The target was a DUF7079 domain-containing protein from Atopomonas, or possibly one domain of it: MDDLLSPDEQIKIWAALSDAFLDTEVNYQHIAKQICDYPLPVLEHMFFTEVTPVCAANAFAVIPTVWAAFDEKWLAEEISKNLSKKRTVLGKIAGHIKLKFLRKYFAEEWQEIARAIEAERISRRP

The starting binder was a 114-residue nanobody: QVQLVETGGGLVQPGGSLRLSCTASGFIFEDSLMTWYRQAPGKQRELVAVISDSGKEANYTDSVRGRFTISRDNTKNMVYLQMNSLKPEDTAVYYCNVYNSGSWGQGTQVTVSS

Co-folded model of the target and the binder:
Amino acid sequence: MDDLLSPDEQIKIWAALSDAFLDTEVNYQHIAKQICDYPLPVLEHMFFTEVTPVCAANAFAVIPTVWAAFDEKWLAEEISKNLSKKRTVLGKIAGHIKLKFLRKYFAEEWQEIARAIEAERISRRP
Amino acid sequence: QVQLVETGGGLVQPGGSLRLSCTASGFIFEDSLMTWYRQAPGKQRELVAVISDSGKEANYTDSVRGRFTISRDNTKNMVYLQMNSLKPEDTAVYYCNVYNSGSWGQGTQVTVSS
């Protein structure tokens, strides 16, 4: 991440996007207010390739507990581990297949975030 | 191993146009966020444009918005930057990059001079 985002900016964005995976009702406006200044292509990529792989287990592994928030330090550590992981050719193919599935499965959550970001940007115009 | 090769730079007069190309290899291109950066002598490298992995969303720095267009062809592993209405301040070495890769090509020189 040379010139696009600082480490602190990455953590802020990861934490905001992770709220889409909570068991409680998701407040998309709250998510958008935290990150609307960043480009949508970047946020979309981070959502599907960095946040979703770590946080989707909460949606699939379904333990009947209510999650109020993901711990920011834990989230940053898990995403960083995934980003630094050295993968074989087969591991890269498996990751690609998983990503295609996640993009379909969480498409609506992303659309809600994107719509909320556009709404927030409009409300902030002078 | 990520490899990036930029081509299409050159010398052009103000108001002219150039199209830059970037050939990418060593990763699954259709899963990647692709960017263009530029660096003028003595200045820090700056983001110019970014395009989503599908190619459906793009964003630009304010100084080039409306003049430059980023695009990609996922069947050819190519990223493009169409640069119109070029100005002397667009003079720089242009680099494509893969988000979070840490790898850079040699870049391609664009010089806008009367």

The site was mostly helical. With each chain numbered sequentially, the binder's CDR1 loop placed Ile28, Glu30 and Asp31 around target His96, while Leu33 and much of CDR2 gathered around target Pro41. Binder Asp53 formed a salt bridge with target Arg103, and CDR3 and the framework met the target's N-terminal loop at Leu4. All structures and binding outcomes here were computed, not measured.

The first design changed the binder's glutamate 57 to leucine and tyrosine 99 to lysine. Here is what the pair did: it sharply lowered predicted affinity relative to the parent, meaning the best design so far. Glu57 had rested against target Pro41, and Tyr99 against target Leu4 and His45. The variant could not be placed reliably, and the loss could not be assigned to either mutation.

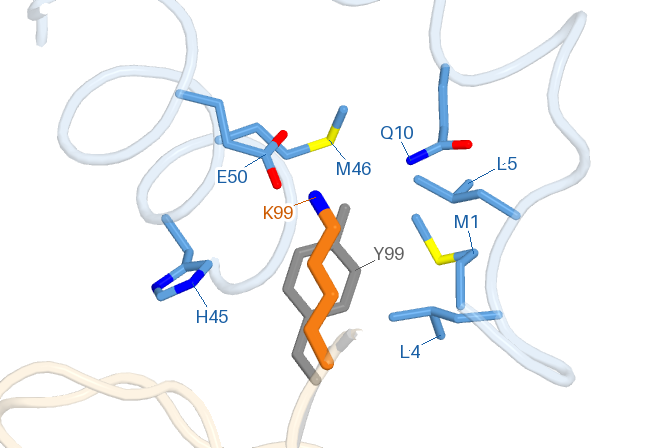
Tyrosine 99 (gray) to lysine (orange), overlaid on the parent's pose, with target residues including Leu4 and His45 in blue. Each close-up shows one of several predicted models, with close polar atoms joined by dashes; the text goes by what most predictions agree on, which may be fewer bonds.

With leucine 33 changed to arginine, binding was predicted to be greatly reduced. Leu33 had nestled against target Pro41, Val42 and His45. No dependable pose emerged for the variant, but a long, charged side chain probably suited this largely nonpolar patch poorly.

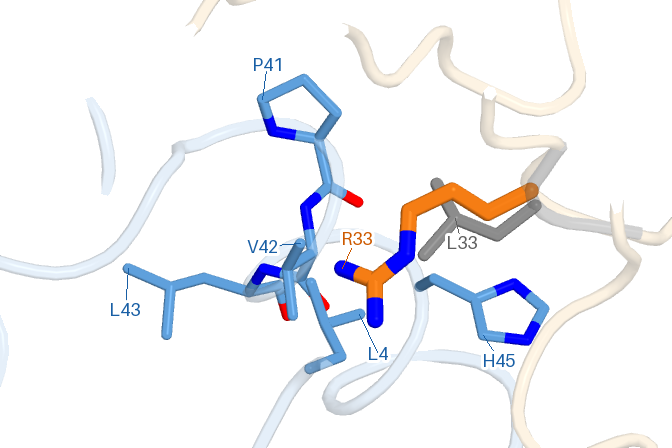
Leucine 33 to arginine, overlaid on the parent's pose near target Pro41, Val42 and His45.

After the mutation of tyrosine 99 to alanine, the binder was expected to bind far more loosely. Its position on the target became uncertain. Alanine's methyl group presumably could not fill the space that the ring had occupied against target Leu4 and His45.

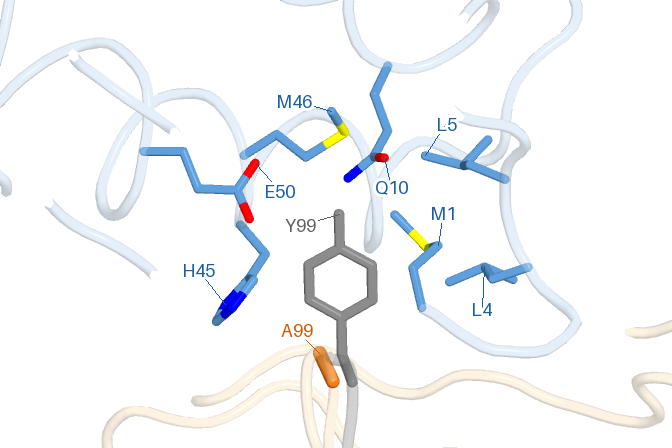
Tyrosine 99 to alanine, overlaid on the parent's pose near target Leu4 and His45.

The leucine 33 to phenylalanine variant was set against the parent, and its computed binding was far inferior. It yielded no trustworthy complex. Since phenylalanine is also hydrophobic, the patch at target Pro41, Val42 and His45 seemed to select for size and shape too.

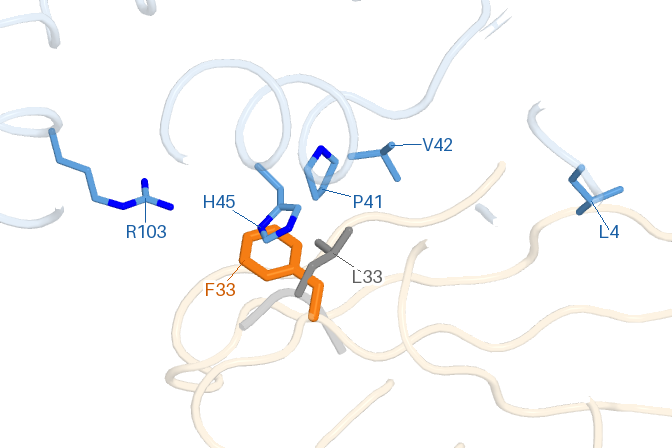
Leucine 33 to phenylalanine, with target Pro41, Val42 and His45.

Changing tyrosine 99 to phenylalanine lowered predicted affinity. The new ring still lay against target Leu4 and His45 and also reached Val42, so the contacts did not explain the loss. Tyrosine's hydroxyl, the only chemical difference, apparently contributed something, although no hydrogen bond to the target had been identified for it.

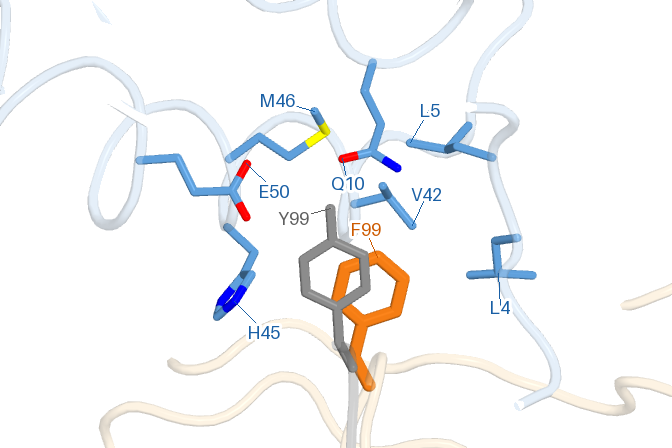
Tyrosine 99 to phenylalanine, with target Leu4, Val42 and His45.

With asparagine 100 to glutamine and glycine 102 to tyrosine applied in CDR3, modelled binding was reduced. Asn100 had only grazed target Met1, Glu50 and Leu83, and Gln100 merely brushed Leu4 and Gln10. Position 102 made no lasting contact in either form. Elsewhere, binder Asp53 gained packing against target His45 and Arg103, and binder Ser54 a hydrogen bond to target Glu44, which left the decline unexplained.

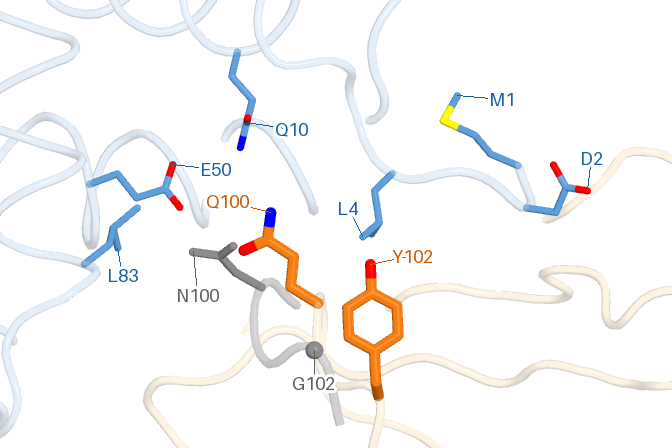
Asparagine 100 to glutamine and glycine 102 to tyrosine, with target Leu4, Gln10, Glu50 and Leu83.

After valine 50 was changed to phenylalanine, the binder was predicted to hold more loosely. This CDR2 position kept its contacts with target Pro41 and Val42 and added Pro39. Binder Asp53 and Glu57 also gained packing, but Ile28 lost touch with target Lys92. The larger ring may have shifted the binder at a cost to the overall fit.

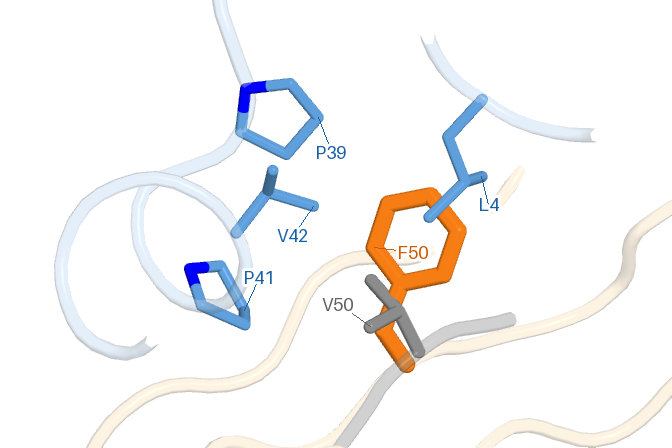
Valine 50 to phenylalanine, with target Pro39, Pro41 and Val42.

Compared with the parent, the leucine 33 to asparagine design showed much weaker predicted binding. It had no well-defined placement. Asparagine is close to leucine in size but polar, which suggested that target Pro41, Val42 and His45 needed a partner both hydrophobic and suitably shaped.

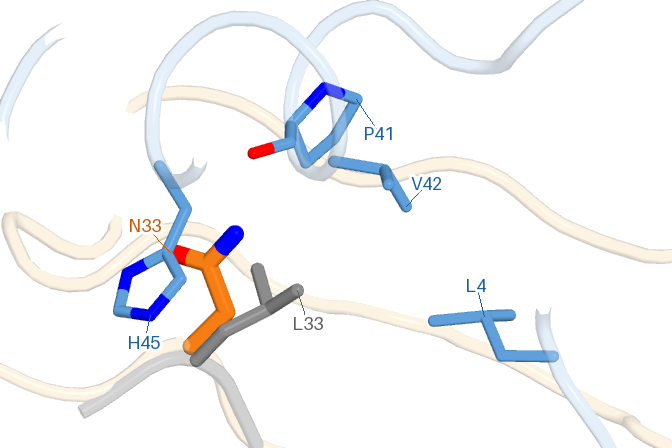
Leucine 33 to asparagine, overlaid on the parent's pose near target Pro41, Val42 and His45.

Here is what tyrosine 99 to isoleucine did: it cut computed affinity steeply. No convincing pose was found. Isoleucine is hydrophobic, but its short, branched shape was probably a poor substitute for a flat ring against target Leu4 and His45.

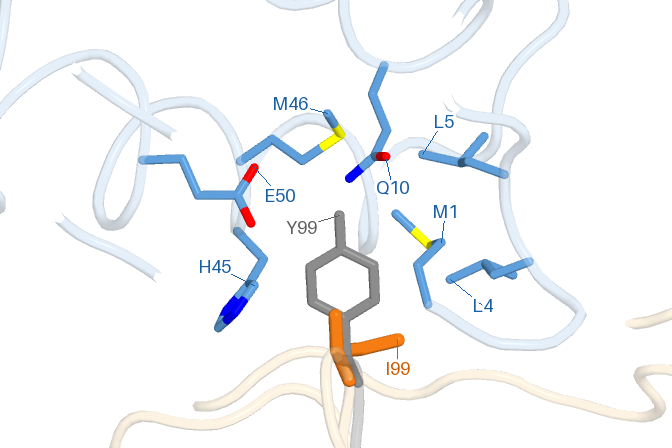
Tyrosine 99 to isoleucine, overlaid on the parent's pose near target Leu4 and His45.

With alanine 58 to phenylalanine and glycine 102 to proline applied, expected binding fell greatly. Ala58 had only skimmed target Pro41 and Gly102 had no stable partner, yet the variant could not be docked with confidence. Added bulk or proline's restricted backbone may have disturbed a loop, but the two effects were inseparable.

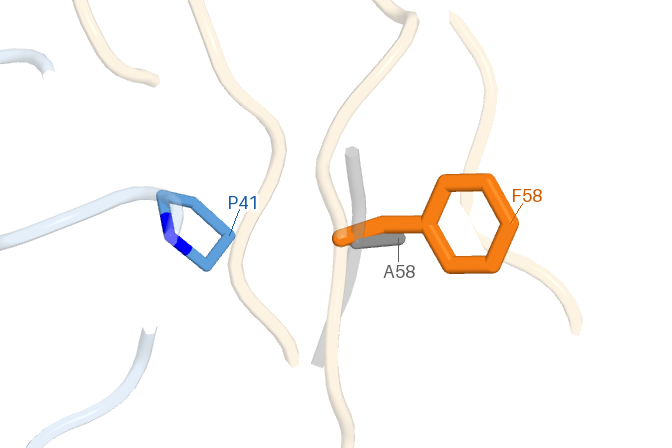
Alanine 58 to phenylalanine, overlaid on the parent's pose near target Pro41.

After aspartate 53 to leucine and tyrosine 99 to leucine, the binder was modelled to bind far less tightly. The pair removed both the charge that had paired with target Arg103 and the ring that had met Leu4 and His45. Either loss could have been responsible, and the new pose was too uncertain to interpret.

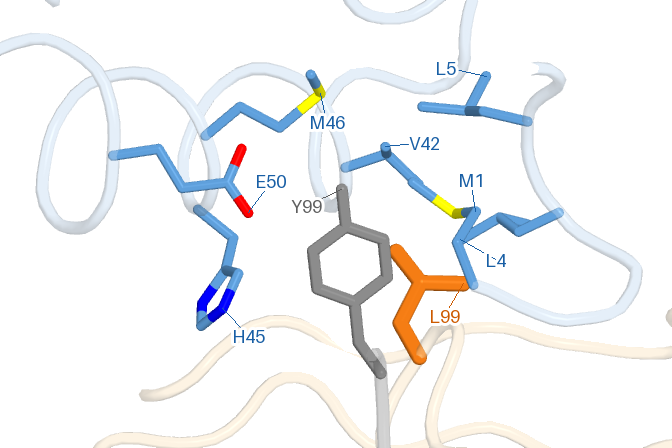
Tyrosine 99 to leucine, overlaid on the parent's pose near target Leu4, Val42 and His45.

The isoleucine 28 to phenylalanine variant was set against the parent, still the starting nanobody, and its predicted binding was superior. Ile28 had touched target Lys92 and His96, and Phe28 added Ile93, suggesting that a broad ring covered this helix face better. Binder Asp53 gained packing against target His45 and Arg103, as did binder Glu57 against target Leu40, while binder Asp31 lost its packing on His96. This design became the parent.

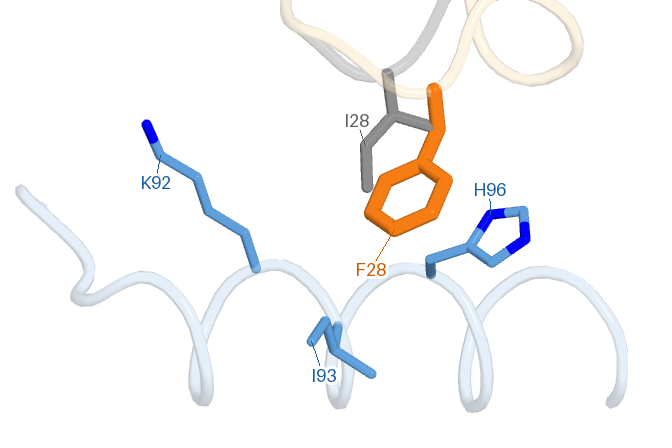
Isoleucine 28 to phenylalanine, with target Lys92, Ile93 and His96.

Changing alanine 58 to threonine and asparagine 100 to arginine raised predicted affinity. Thr58, like alanine, hardly met target Pro41. Where Asn100 had made only glancing contacts, Arg100 formed a salt bridge with target Glu50, hydrogen-bonded to Gln10 and lay against Glu50 and Leu83. Arginine's reach and charge made it the likelier contributor, though neither mutation was tested alone. The gain came despite binder Glu57 now sitting near the like-charged target Glu44, and both mutations were carried forward.

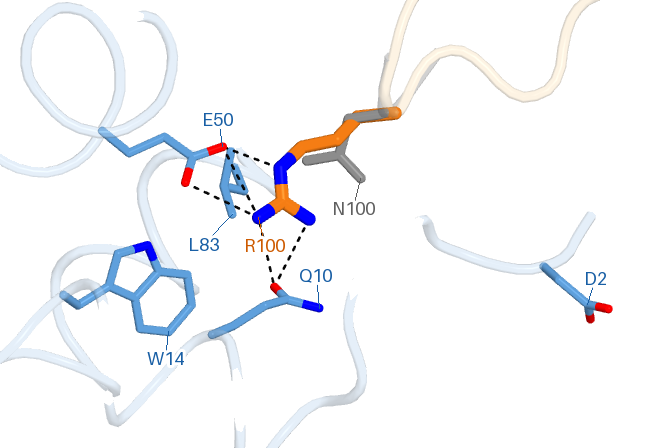
Asparagine 100 to arginine, with target Gln10, Glu50 and Leu83.

With serine 32 changed to proline in this new parent, computed binding was severely reduced. Ser32 had only brushed target His45, and proline made no steady contact. The damage appeared along CDR1: Phe28 lost target His96, and Asp31 lost its hydrogen bond to His96 and its packing on target Leu99. Proline probably reshaped the loop that presented them.

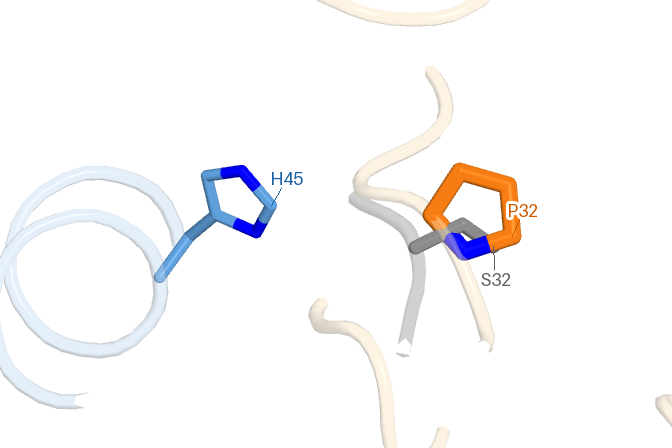
Serine 32 to proline, with target His45.

After serine 52 was mutated to lysine, the binder was expected to bind more weakly. Ser52 had sat against target Pro41, whereas Lys52 formed a salt bridge with target Glu44 but approached the positive Arg103. Its binder neighbor Asp53 lost a hydrogen bond to target His45 and packing against His45 and Arg103. Repulsion and disruption apparently outweighed the new charge pair.

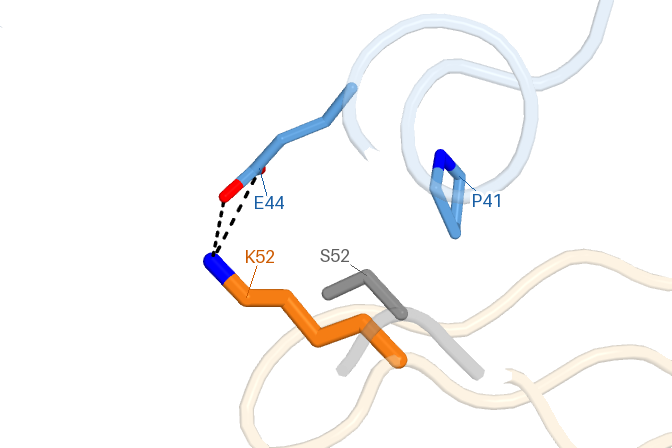
Serine 52 to lysine, with target Pro41 and Glu44.

Set beside the parent, the phenylalanine 28 to leucine design was inferior in modelled binding. Leu28 kept target His96 but let go of Lys92 and Ile93, and binder Asp53 lost its packing on target His45. Both aliphatic residues had now trailed phenylalanine here, consistent with a preference for a wider surface.

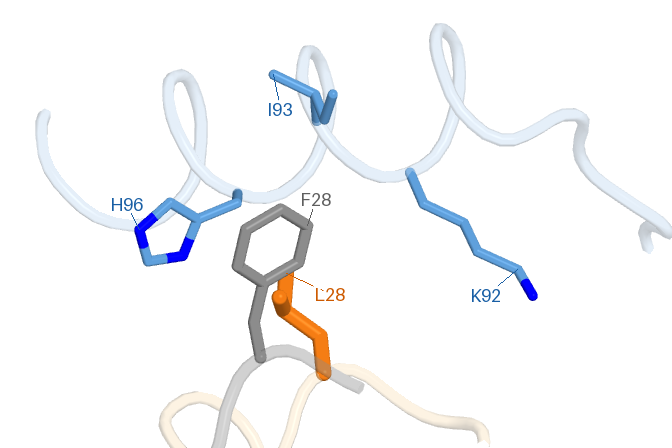
Phenylalanine 28 to leucine, with target Lys92, Ile93 and His96.

Here is what serine 54 to glycine did: it left predicted affinity about the same. The parent's hydrogen bond from Ser54 to target Glu44 disappeared, but so did the close approach of binder Glu57 to that same acid. The effects may have cancelled, or both may have been minor. The parent was retained.

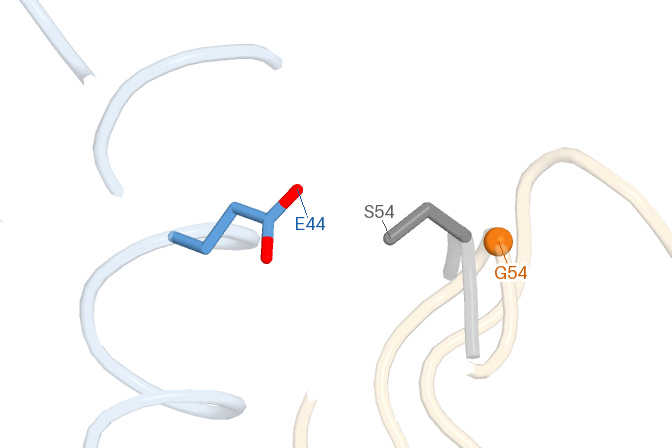
Serine 54 to glycine, with target Glu44.

With threonine 58 changed to isoleucine, computed binding was roughly maintained. Both side chains only grazed target Pro41, so threonine's hydroxyl seemed to matter little at this edge of the interface. Thr58 stayed.

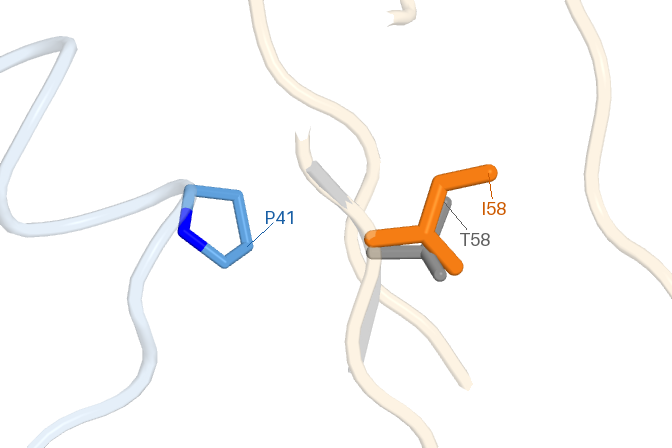
Threonine 58 to isoleucine, with target Pro41.

After arginine 100 was changed to aspartate, the binder was predicted to bind far more loosely. Arginine's contacts with target Gln10, Glu50 and Leu83 were gone, and the binder adopted a different pose in which Asp100 formed salt bridges with target Lys85 and Arg87. A short, negative side chain was presumably unwelcome near Glu50.

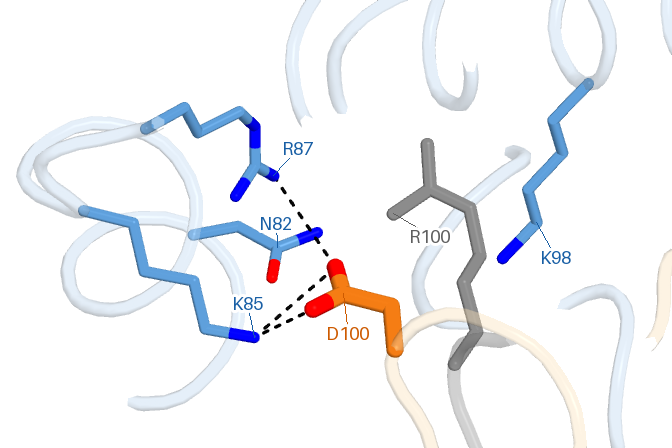
Arginine 100 to aspartate, with the parent overlaid on the new pose near target Lys85 and Arg87.

The best design overall combined isoleucine 28 to phenylalanine, alanine 58 to threonine and asparagine 100 to arginine. Its interface was modelled with confidence, and its predicted binding was far better than the starting nanobody's.

Its sequence was: QVQLVETGGGLVQPGGSLRLSCTASGFFFEDSLMTWYRQAPGKQRELVAVISDSGKETNYTDSVRGRFTISRDNTKNMVYLQMNSLKPEDTAVYYCNVYRSGSWGQGTQVTVSS

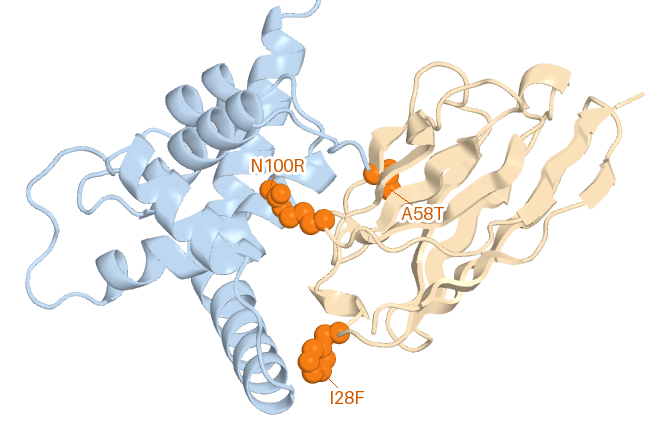
The final complex, with the target in pale blue, the binder in pale orange, and binder Phe28, Thr58 and Arg100 as orange spheres.

For this target, the predictions favored a binder with leucine at 33 against target Pro41, Val42 and His45, and tyrosine at 99 against target Leu4 and His45. Every replacement tried at these positions fared worse, with phenylalanine at 99 costing least. On either side of that core, they favored an aromatic ring at 28 across target Lys92, Ile93 and His96, and a long, positive side chain at 100 reaching target Glu50. Binder Glu30 and Asp31 supplied hydrogen bonds to target His96, and binder Asp53 a salt bridge to target Arg103, though none was tested alone. Binder positions 54 and 58 tolerated modest changes. The predictions argued against proline at 32, a bulky ring at 33 or 50, lysine at 52 and a negative charge at 100, even where such a mutation brought new contacts.